An arginine on a helix stands out in this site on UPF0102 protein SALB1_2314, from Gammaproteobacteria. The starting antibody Fv meets its charge with an aspartate and surrounds its long side chain with hydrophobic residues.

Target sequence: MVVGRLSRLTVGRDAETRVDRAARRHGWKRVARNYTVRGGELDLVYRTADLLVVVEVRYRSRDDYGGAVASVTPRKQRRIVLATRHLLAAHPEYADLAVRFDVVGVDDSDDFNWIENAFHAE

Starting Fv: VH: QVQLQQSGPRLVRPSQTLSLTCAISGDSVSTTKTIWSWIRQSPSRGLEWLGRTYYESKFSNYYAVSVKSRITVNPDTSRNQFTLQLNSVTPEDTALYYCARLSHRDPPPGAFDYWGQGTLVTVSS VL: QSALTQPASVSGSPGQSITISCTGTSSDVGWLGIFSWYQQHPDKAPKVLLYDASKRASGVSSRFSGSKSGNTASLTISGLQAEDQADYHCSSLERGGVVVFGGGTKLTVL

Folding the sequences together gives this model.
């Protein structure tokens, strides 16, 4: 079997599941997964007492690991922000939460490169 | 093609309840991530959003602060419609009432892409 | 309380361009400012022209354009035509699904 031939969709879903398990074990409540609107999408969204945390998950091989934040381009950031705006419009229960955008780099190891406040809405 | 057809009385006495119905064709009141709203218009206040119902696994409602103590919006999946009830009306509630759709899917939320024909409701003794 | 301010009226001659402003005062306008513009002819329901400040709804002429800068959205109508005479409304979708409308602008084509 050739492990390096896994599809990007399959590898991406596995990485999201690993991140989701870690976030939920940390006590964060998941409010959305794969939230999709026209023009944007969110991988994982959580709430804490004060925050809505929007998490973009980037699977990278070990050789690419340092590029996880750079791989979230300005265009991708705008798509994430757009989808977040729609989520907040649909859910008045989150209206007062501060919003934070994190990027999580994931490779084949058990470690995550979790970057808090990786970018801002503007 | 989505169409919204309004019905209900056009004259209501003060202190009574204003009730209007919006019947939907070409879409469903329970289409996921679609917001169904009531909006009114008067010469003195222009367009004023009143409240909405929204379906994502279950219905949830949200109302404008100015009317939230008096308003109820009721979805009805069996009749594919949603209703407005506004209690304890006064002459200041005289307005042209519209129902409208705000869709997450096409276009993104932020625009009312389909409107009912409007119902002019007069509150007068 | 309405947080969106529009001029009460504007006028222009056929062929000219006109701009209608919509200025918000809410702290969320710059972040969540999903502005929309509607055209309303007499005795008709509003019809969406622009969503997300600048994106034209299906079937809307390219003579209608929009922009946003800070807390101000702008609607521009180029090549003004007699049928453009109507009321124009802006709205903003805020957190929690609250929708705020401007007071409306009556456009007269001279």
């Amino acid at each position: 079997m050739v492990v390096g031939r896994l599809s990007r969709l399959t590898v991406g879903r596995d990485a999201e599941t690993r991140v989701d398990r870690a976030a939920r074990r940390h006590g964060w409540k998941r409010v959305a997964r794969n939230y999709t609107v026209r023009g944007g999408e969110l991988d994982l969204v959580y709430r804490t007492a004060d925050l809505l945390v929007v998490v973009e998950v980037r699977y990278r091989s070990r050789d690419d690991y340092g590029g996880a934040v750079a791989s979230v381009t300005p265009r991708k950031q705008r798509r994430i922000v757009l989808a977040t705006r729609h989520l907040l419009a649909a859910h008045p229960e989150y209206a007062d939460l501060a919003v934070r955008f994190d990027v999580v780099g994931v490779d084949d190891s058990d470690d995550f490169n979790w970057i808090e406040n990786a970018f801002h809405a503007e | 093609q989505v169409q919204l057809q309004q019905s209900g009385p056009r004259l209501v006495r003060p202190s009574q309840t204003l009730s209007l119905t919006c019947a939907i064709s070409g879409d469903s009141v329970s289409t996921t991530k679609t917001i169904w709203s009531w909006i009114r218009q008067s010469p003195s206040r222009g367009l004023e959003w009143l409240g909405r119902t929204y379906y994502e696994s279950k219905f949830s409602n949200y109302y404008a602060v100015s009317v939230k103590s008096r308003i109820t919006v009721n979805p009805d999946t069996s009749r594919n419609q949603f209703t407005l009830q506004l209690n304890s009306v006064t002459p200041e509630d005289t307005a042209l009432y519209y129902c409208a759709r705000l869709s997450h899917r096409d276009p993104p939320p932020g625009a009312f892409d389909y409107w009912g024909q409007g119902t002019l409701v007069t509150v007068s003794s | 309380q309405s947080a969106l301010t529009q001029p009460a009226s504007v006028s222009g001659s056929p062929g000219q361009s006109i701009t209608i402003s919509c200025t918000g005062t809410s702290s969320d306008v710059g972040w969540l400012g999903i502005f929309s513009w509607y055209q309303q002819h007499p005795d008709k329901a509003p019809k969406v022209l622009l969503y997300d400040a600048s994106k034209r709804a299906s079937g809307v002429s390219s003579r209608f354009s929009g922009s946003k800068s800070g807390n101000t959205a702008s609607l521009t109508i180029s090549g003004l035509q007699a049928e453009d005479q109507a009321d124009y409304h802006c709205s903003s979708l805020e957190r929690g699904g609250v929708v705020v409308f401007g007071g409306g602008t009556k456009l007269t084509v001279l």

All structures and outcomes here are computed, and none has been checked by experiment. Numbering is sequential along each chain. Antibody residues are marked heavy or light, and unmarked residues, such as that arginine, Arg85, belong to the target. Each variant is built on and compared with the incumbent, the best design so far.

Light G30K/L93V ranks far worse than the start. Light Gly30 only grazes Glu122, while light Leu93 rests against Ala89. A shorter valine may fail to reach that small alanine, but the variant has no reliable pose to show this, and either mutation could be responsible.

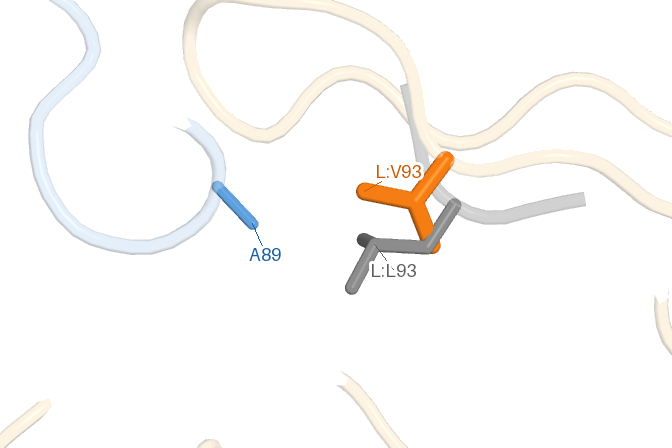
Light L93V beside target Ala89, with the old side chain gray, the new one orange and the target blue. Dashes in these pictures mark polar contacts in a single prediction; the text counts only contacts that most of the models share.

With light L32I/G97E, predicted affinity decreases sharply. In the incumbent, light Leu32 lies against Arg85, and light Gly97 makes a main-chain hydrogen bond with Ala89. So close an approach may leave little room for glutamate, though the variant cannot be placed with confidence.

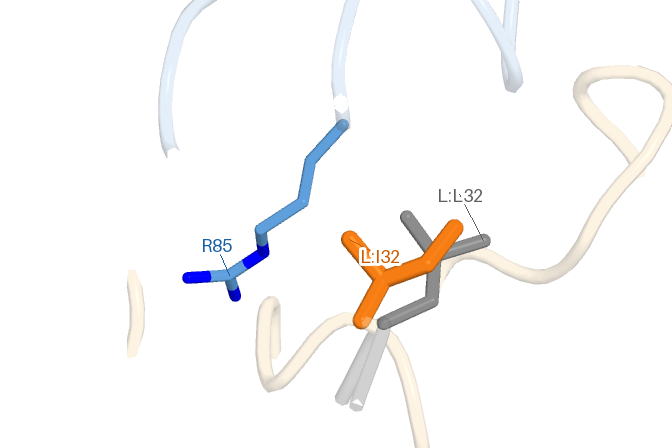
Light L32I near target Arg85, with the variant laid onto the earlier design's pose.

Light L32H/G97A also ranks far lower. It alters the same contacts with Arg85 and Ala89, and again no dependable pose emerges. Even a methyl group may disturb the loop at light Gly97, but both attempts also replace light Leu32, so the cause stays open.

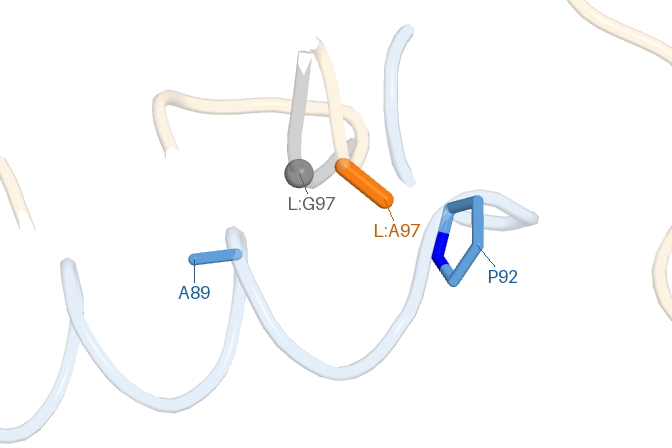
Light G97A with target Ala89 and Pro92.

Heavy P109S with light G33A ranks better and becomes the incumbent. Heavy Pro109 leans on His86, whereas the serine sits against Arg38. Heavy Pro107 now meets Arg38 too, heavy His104 hydrogen-bonds to His86, and light Ile34 gains contact with His86, although light Trp31 loses its packing against Arg85. Light Ala33 only brushes Arg85, as the glycine does. Removing a rigid proline plausibly lets CDR-H3 settle between Arg38 and the helix, but neither mutation is tested alone.

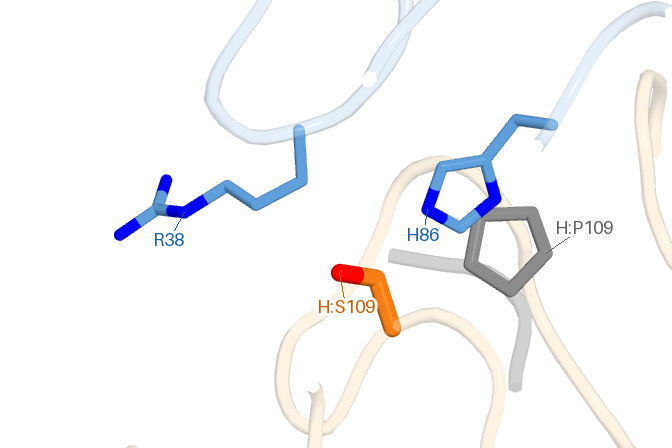
Heavy P109S with target Arg38 and His86, the old binder laid onto the new pose.

Predicted affinity increases greatly with light L32W/G96K, and both mutations carry forward. Light Trp32 skims Arg85 and Leu88, much like the leucine before it. Light Lys96 sits at the fringe of Pro92 and Ala95, without the glycine's main-chain hydrogen bond to Leu88. The bond from light Gly97 to Ala89 also disappears. These contacts do not explain the gain.

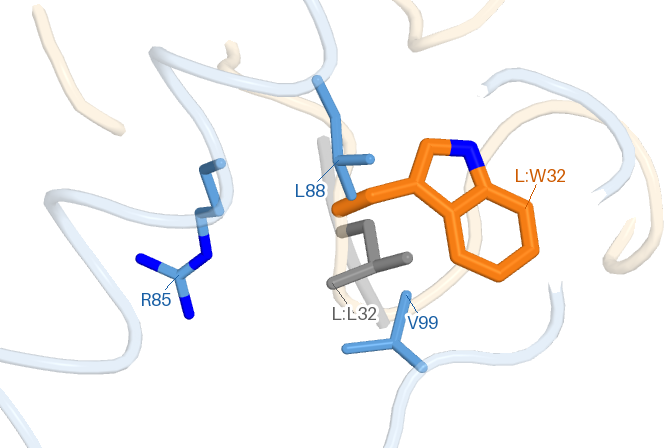
Light L32W near target Arg85, Leu88 and Val99.

Heavy R52K/G110I is far inferior by the score. Heavy Arg52 lies on Ala90 and hydrogen-bonds to the backbone of Ala89 and Ala90 at the helix end, while heavy Gly110 just reaches His86. Lysine keeps the charge but lacks the broad guanidinium that can bridge carbonyls, and isoleucine may crowd CDR-H3. Without a trustworthy pose, both explanations remain inferences.

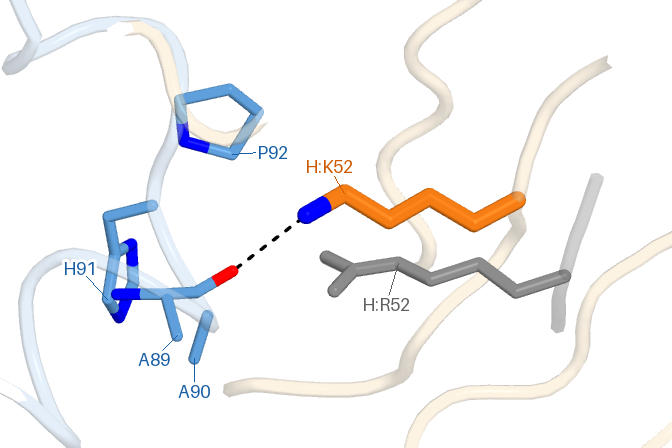
Heavy R52K with target Ala89, Ala90, His91 and Pro92.

Heavy R105T with light R95V is expected to hurt badly. Heavy Arg105 is only loosely near Thr36, Val37 and Arg38. Light Arg95, by contrast, lies across Leu88 and Ala95 and hydrogen-bonds to the backbone of Tyr94, Ala95 and Leu97. A valine side chain cannot donate such bonds, making it the likelier cause, although the new pose is uncertain.

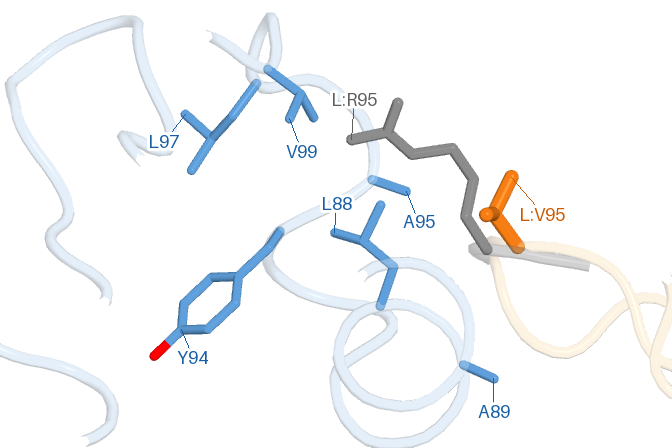
Light R95V among target Leu88, Tyr94, Ala95 and Leu97.

For heavy E56Q with light L93N, predicted affinity decreases steeply. The hydrogen bond from heavy Glu56 to His91 fades to a marginal contact, and light Asn93 has no steady partner where leucine covers Ala89. Heavy Ser109 also slips off Arg38, and light Arg95 off Leu88. A carboxylate probably suits the histidine better than an amide does, and a polar asparagine seems a poor match for alanine's methyl group.

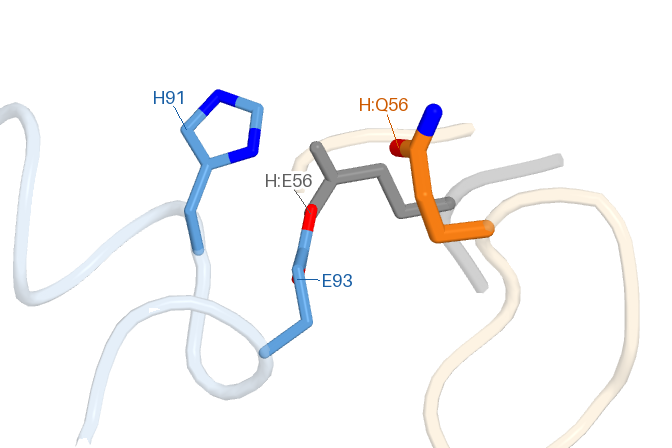
Heavy E56Q with target His91 and Glu93, the old binder laid onto the new pose.

Heavy R105I with light E94M ranks about level, so the incumbent stays. Heavy Ile105 settles against Val37, which the arginine only grazes, and light Met94 remains as peripheral to Ala89 as the glutamate. The added hydrophobic contact brings no net gain in this pairing.

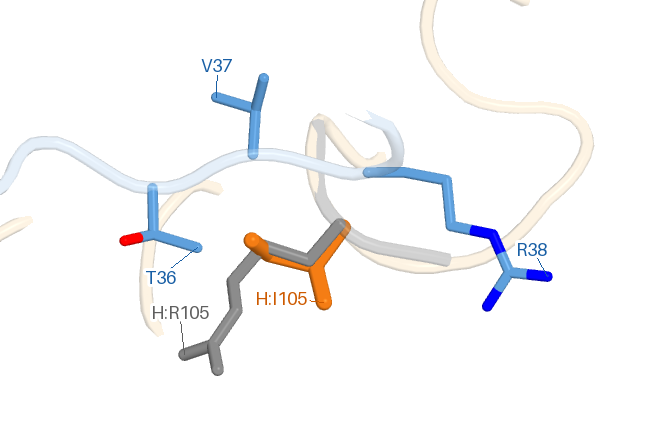
Heavy R105I beside target Thr36, Val37 and Arg38.

Heavy K33G/E56D ranks much worse. Glycine gives up the packing of heavy Lys33 against Tyr35 and Thr36. Aspartate keeps the charge of heavy Glu56 but appears too short to bond with His91. The salt bridge from light Asp52 to Arg85 also goes, as do hydrogen bonds to the backbone of Ala90 and Tyr94. New contacts from light Lys96 and a salt bridge from light Arg95 to target Asp96 do not compensate.

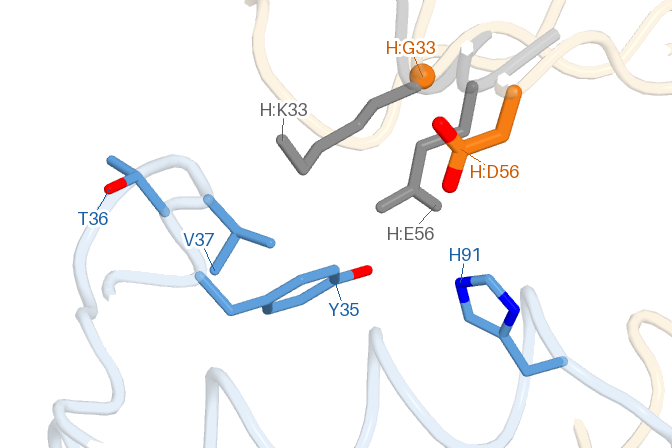
Heavy K33G/E56D with target Tyr35, Thr36, Val37 and His91.

Heavy S109L with light I34V is expected to hurt. Heavy Leu109 lies against Arg85 and His86 instead of Arg38, while light Val34 keeps only a trace of isoleucine's contact with that helix. Heavy His104 trades its main-chain bond with Arg38 for a bond to the His86 backbone and leaves Ala90. Heavy Asp106 gains a salt bridge to Arg38, but heavy Glu56 loses its bond to His91. The leucine may draw CDR-H3 toward the helix, and the smaller valine may cover too little of it.

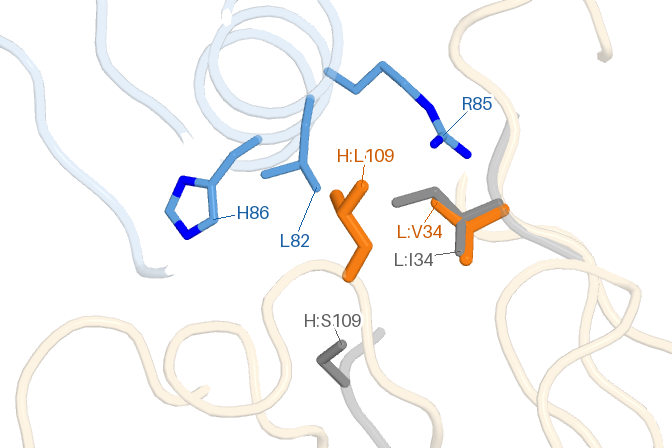
Heavy S109L and light I34V with target Leu82, Arg85 and His86, the old binder laid onto the new pose.

Heavy S109N with light W32Y leaves predicted affinity about unchanged. Heavy Asn109 keeps serine's contact with Arg38, reaches His86, and hydrogen-bonds to both His86 and the Arg38 backbone. Light Tyr32 sits more firmly on Leu88 than tryptophan does. The cost of burying a polar amide might offset the extra contacts, and neither mutation is kept.

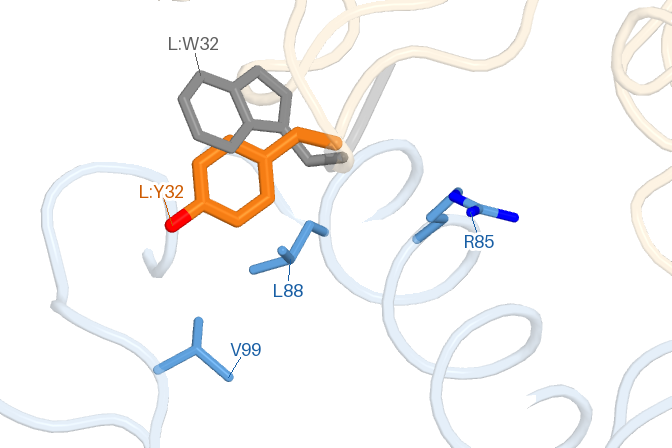
Light W32Y near target Arg85, Leu88 and Val99.

Heavy P107L with light K96S ranks lower. Heavy Pro107 rests on Arg38, but the leucine finds no stable contact. Heavy Ser109 also leaves Arg38, and heavy His104 loses Ala90 and cedes its main-chain bond with Arg38 to heavy Arg105. Light Ser96 grazes Pro92 and Ala95 just as lysine does. The pattern suggests that this proline shapes CDR-H3, though the light mutation may contribute.

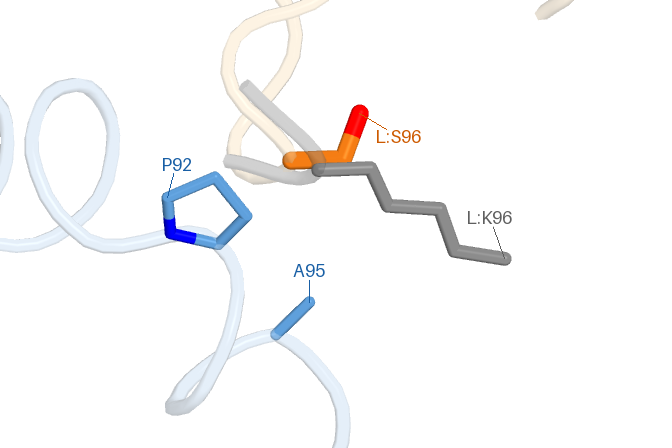
Light K96S beside target Pro92 and Ala95.

Heavy R105D with light K96M is inferior by a wide margin. Both original side chains lie at the rim, heavy Arg105 by Val37 and light Lys96 by Pro92 and Ala95. The variant is more negatively charged and has no credible pose. Such faint original contacts do not account for the drop.

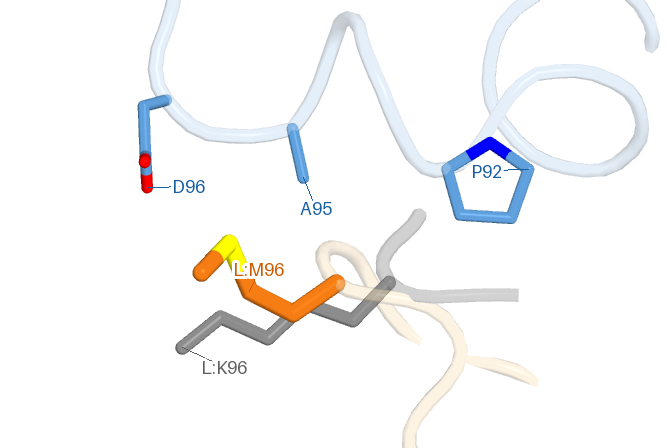
Light K96M with target Pro92, Ala95 and Asp96.

With heavy G110S and light K96V, predicted affinity decreases greatly. Heavy Gly110 hardly meets His86, light Lys96 is similarly peripheral, and the new binding geometry is unresolved. Adding a side chain to glycine, or a branched valine to CDR-L3, could strain the respective loop.

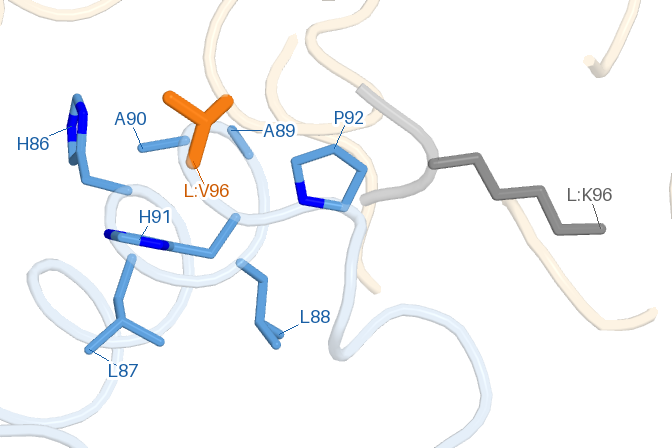
Light K96V near target His86 through Pro92, with the variant laid onto the earlier design's pose.

Heavy R105E with light I34E ranks far lower. Heavy Glu105 stays marginal, near Thr36 and Arg38. Light Glu34 loses isoleucine's packing against Arg85 and His86 and forms no salt bridge in return, which suggests that this spot prefers nonpolar cover. Light Lys96 pairs with target Asp96, but heavy His104 loses Ala90, light Trp31 its packing with Glu122, and light Arg95 its bond to Tyr94.

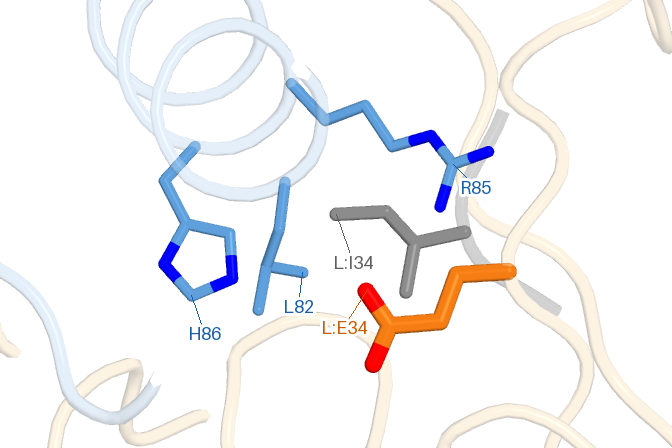
Light I34E beside target Leu82, Arg85 and His86.

The best design overall carries heavy P109S and light L32W/G33A/G96K. It ranks far better than the start, and its interface is predicted with moderate confidence.

Final Fv: VH: QVQLQQSGPRLVRPSQTLSLTCAISGDSVSTTKTIWSWIRQSPSRGLEWLGRTYYESKFSNYYAVSVKSRITVNPDTSRNQFTLQLNSVTPEDTALYYCARLSHRDPPSGAFDYWGQGTLVTVSS VL: QSALTQPASVSGSPGQSITISCTGTSSDVGWWAIFSWYQQHPDKAPKVLLYDASKRASGVSSRFSGSKSGNTASLTISGLQAEDQADYHCSSLERKGVVVFGGGTKLTVL

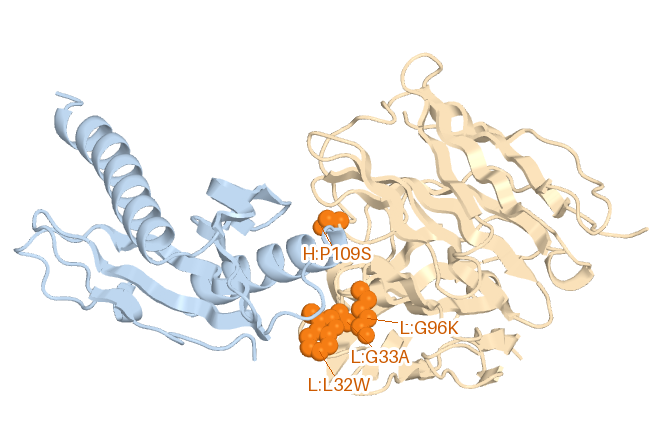
The final complex, with the target pale blue, the binder pale orange and side chains that differ from the start as orange spheres.

The predictions favor a binder that covers the target helix with nonpolar side chains and anchors it with well-placed polar ones. Light Trp31 spreads over Val81, Thr84, Arg85, Leu88 and Val99, light Ile34 covers Arg85 and His86, and light Leu93 covers Ala89, while light Asp52 answers the charge of Arg85. Arginines at heavy 52 and light 95 suit the exposed backbone at and beyond the helix end. His91 appears to prefer the length and charge of heavy Glu56, and heavy Lys33 supplies the reach to Tyr35 and Thr36.

Around Arg38 and His86, the predictions favor heavy His104, heavy Pro107 and a small polar residue at heavy 109. They also favor an aromatic at light 32 together with lysine at light 96, for reasons the contacts leave unclear. Because every mutation comes paired with another, the cautions are tentative: avoid replacing light Gly97 or heavy Gly110, shortening light Ile34 or light Leu93 or making them polar, and putting an acid at heavy 105.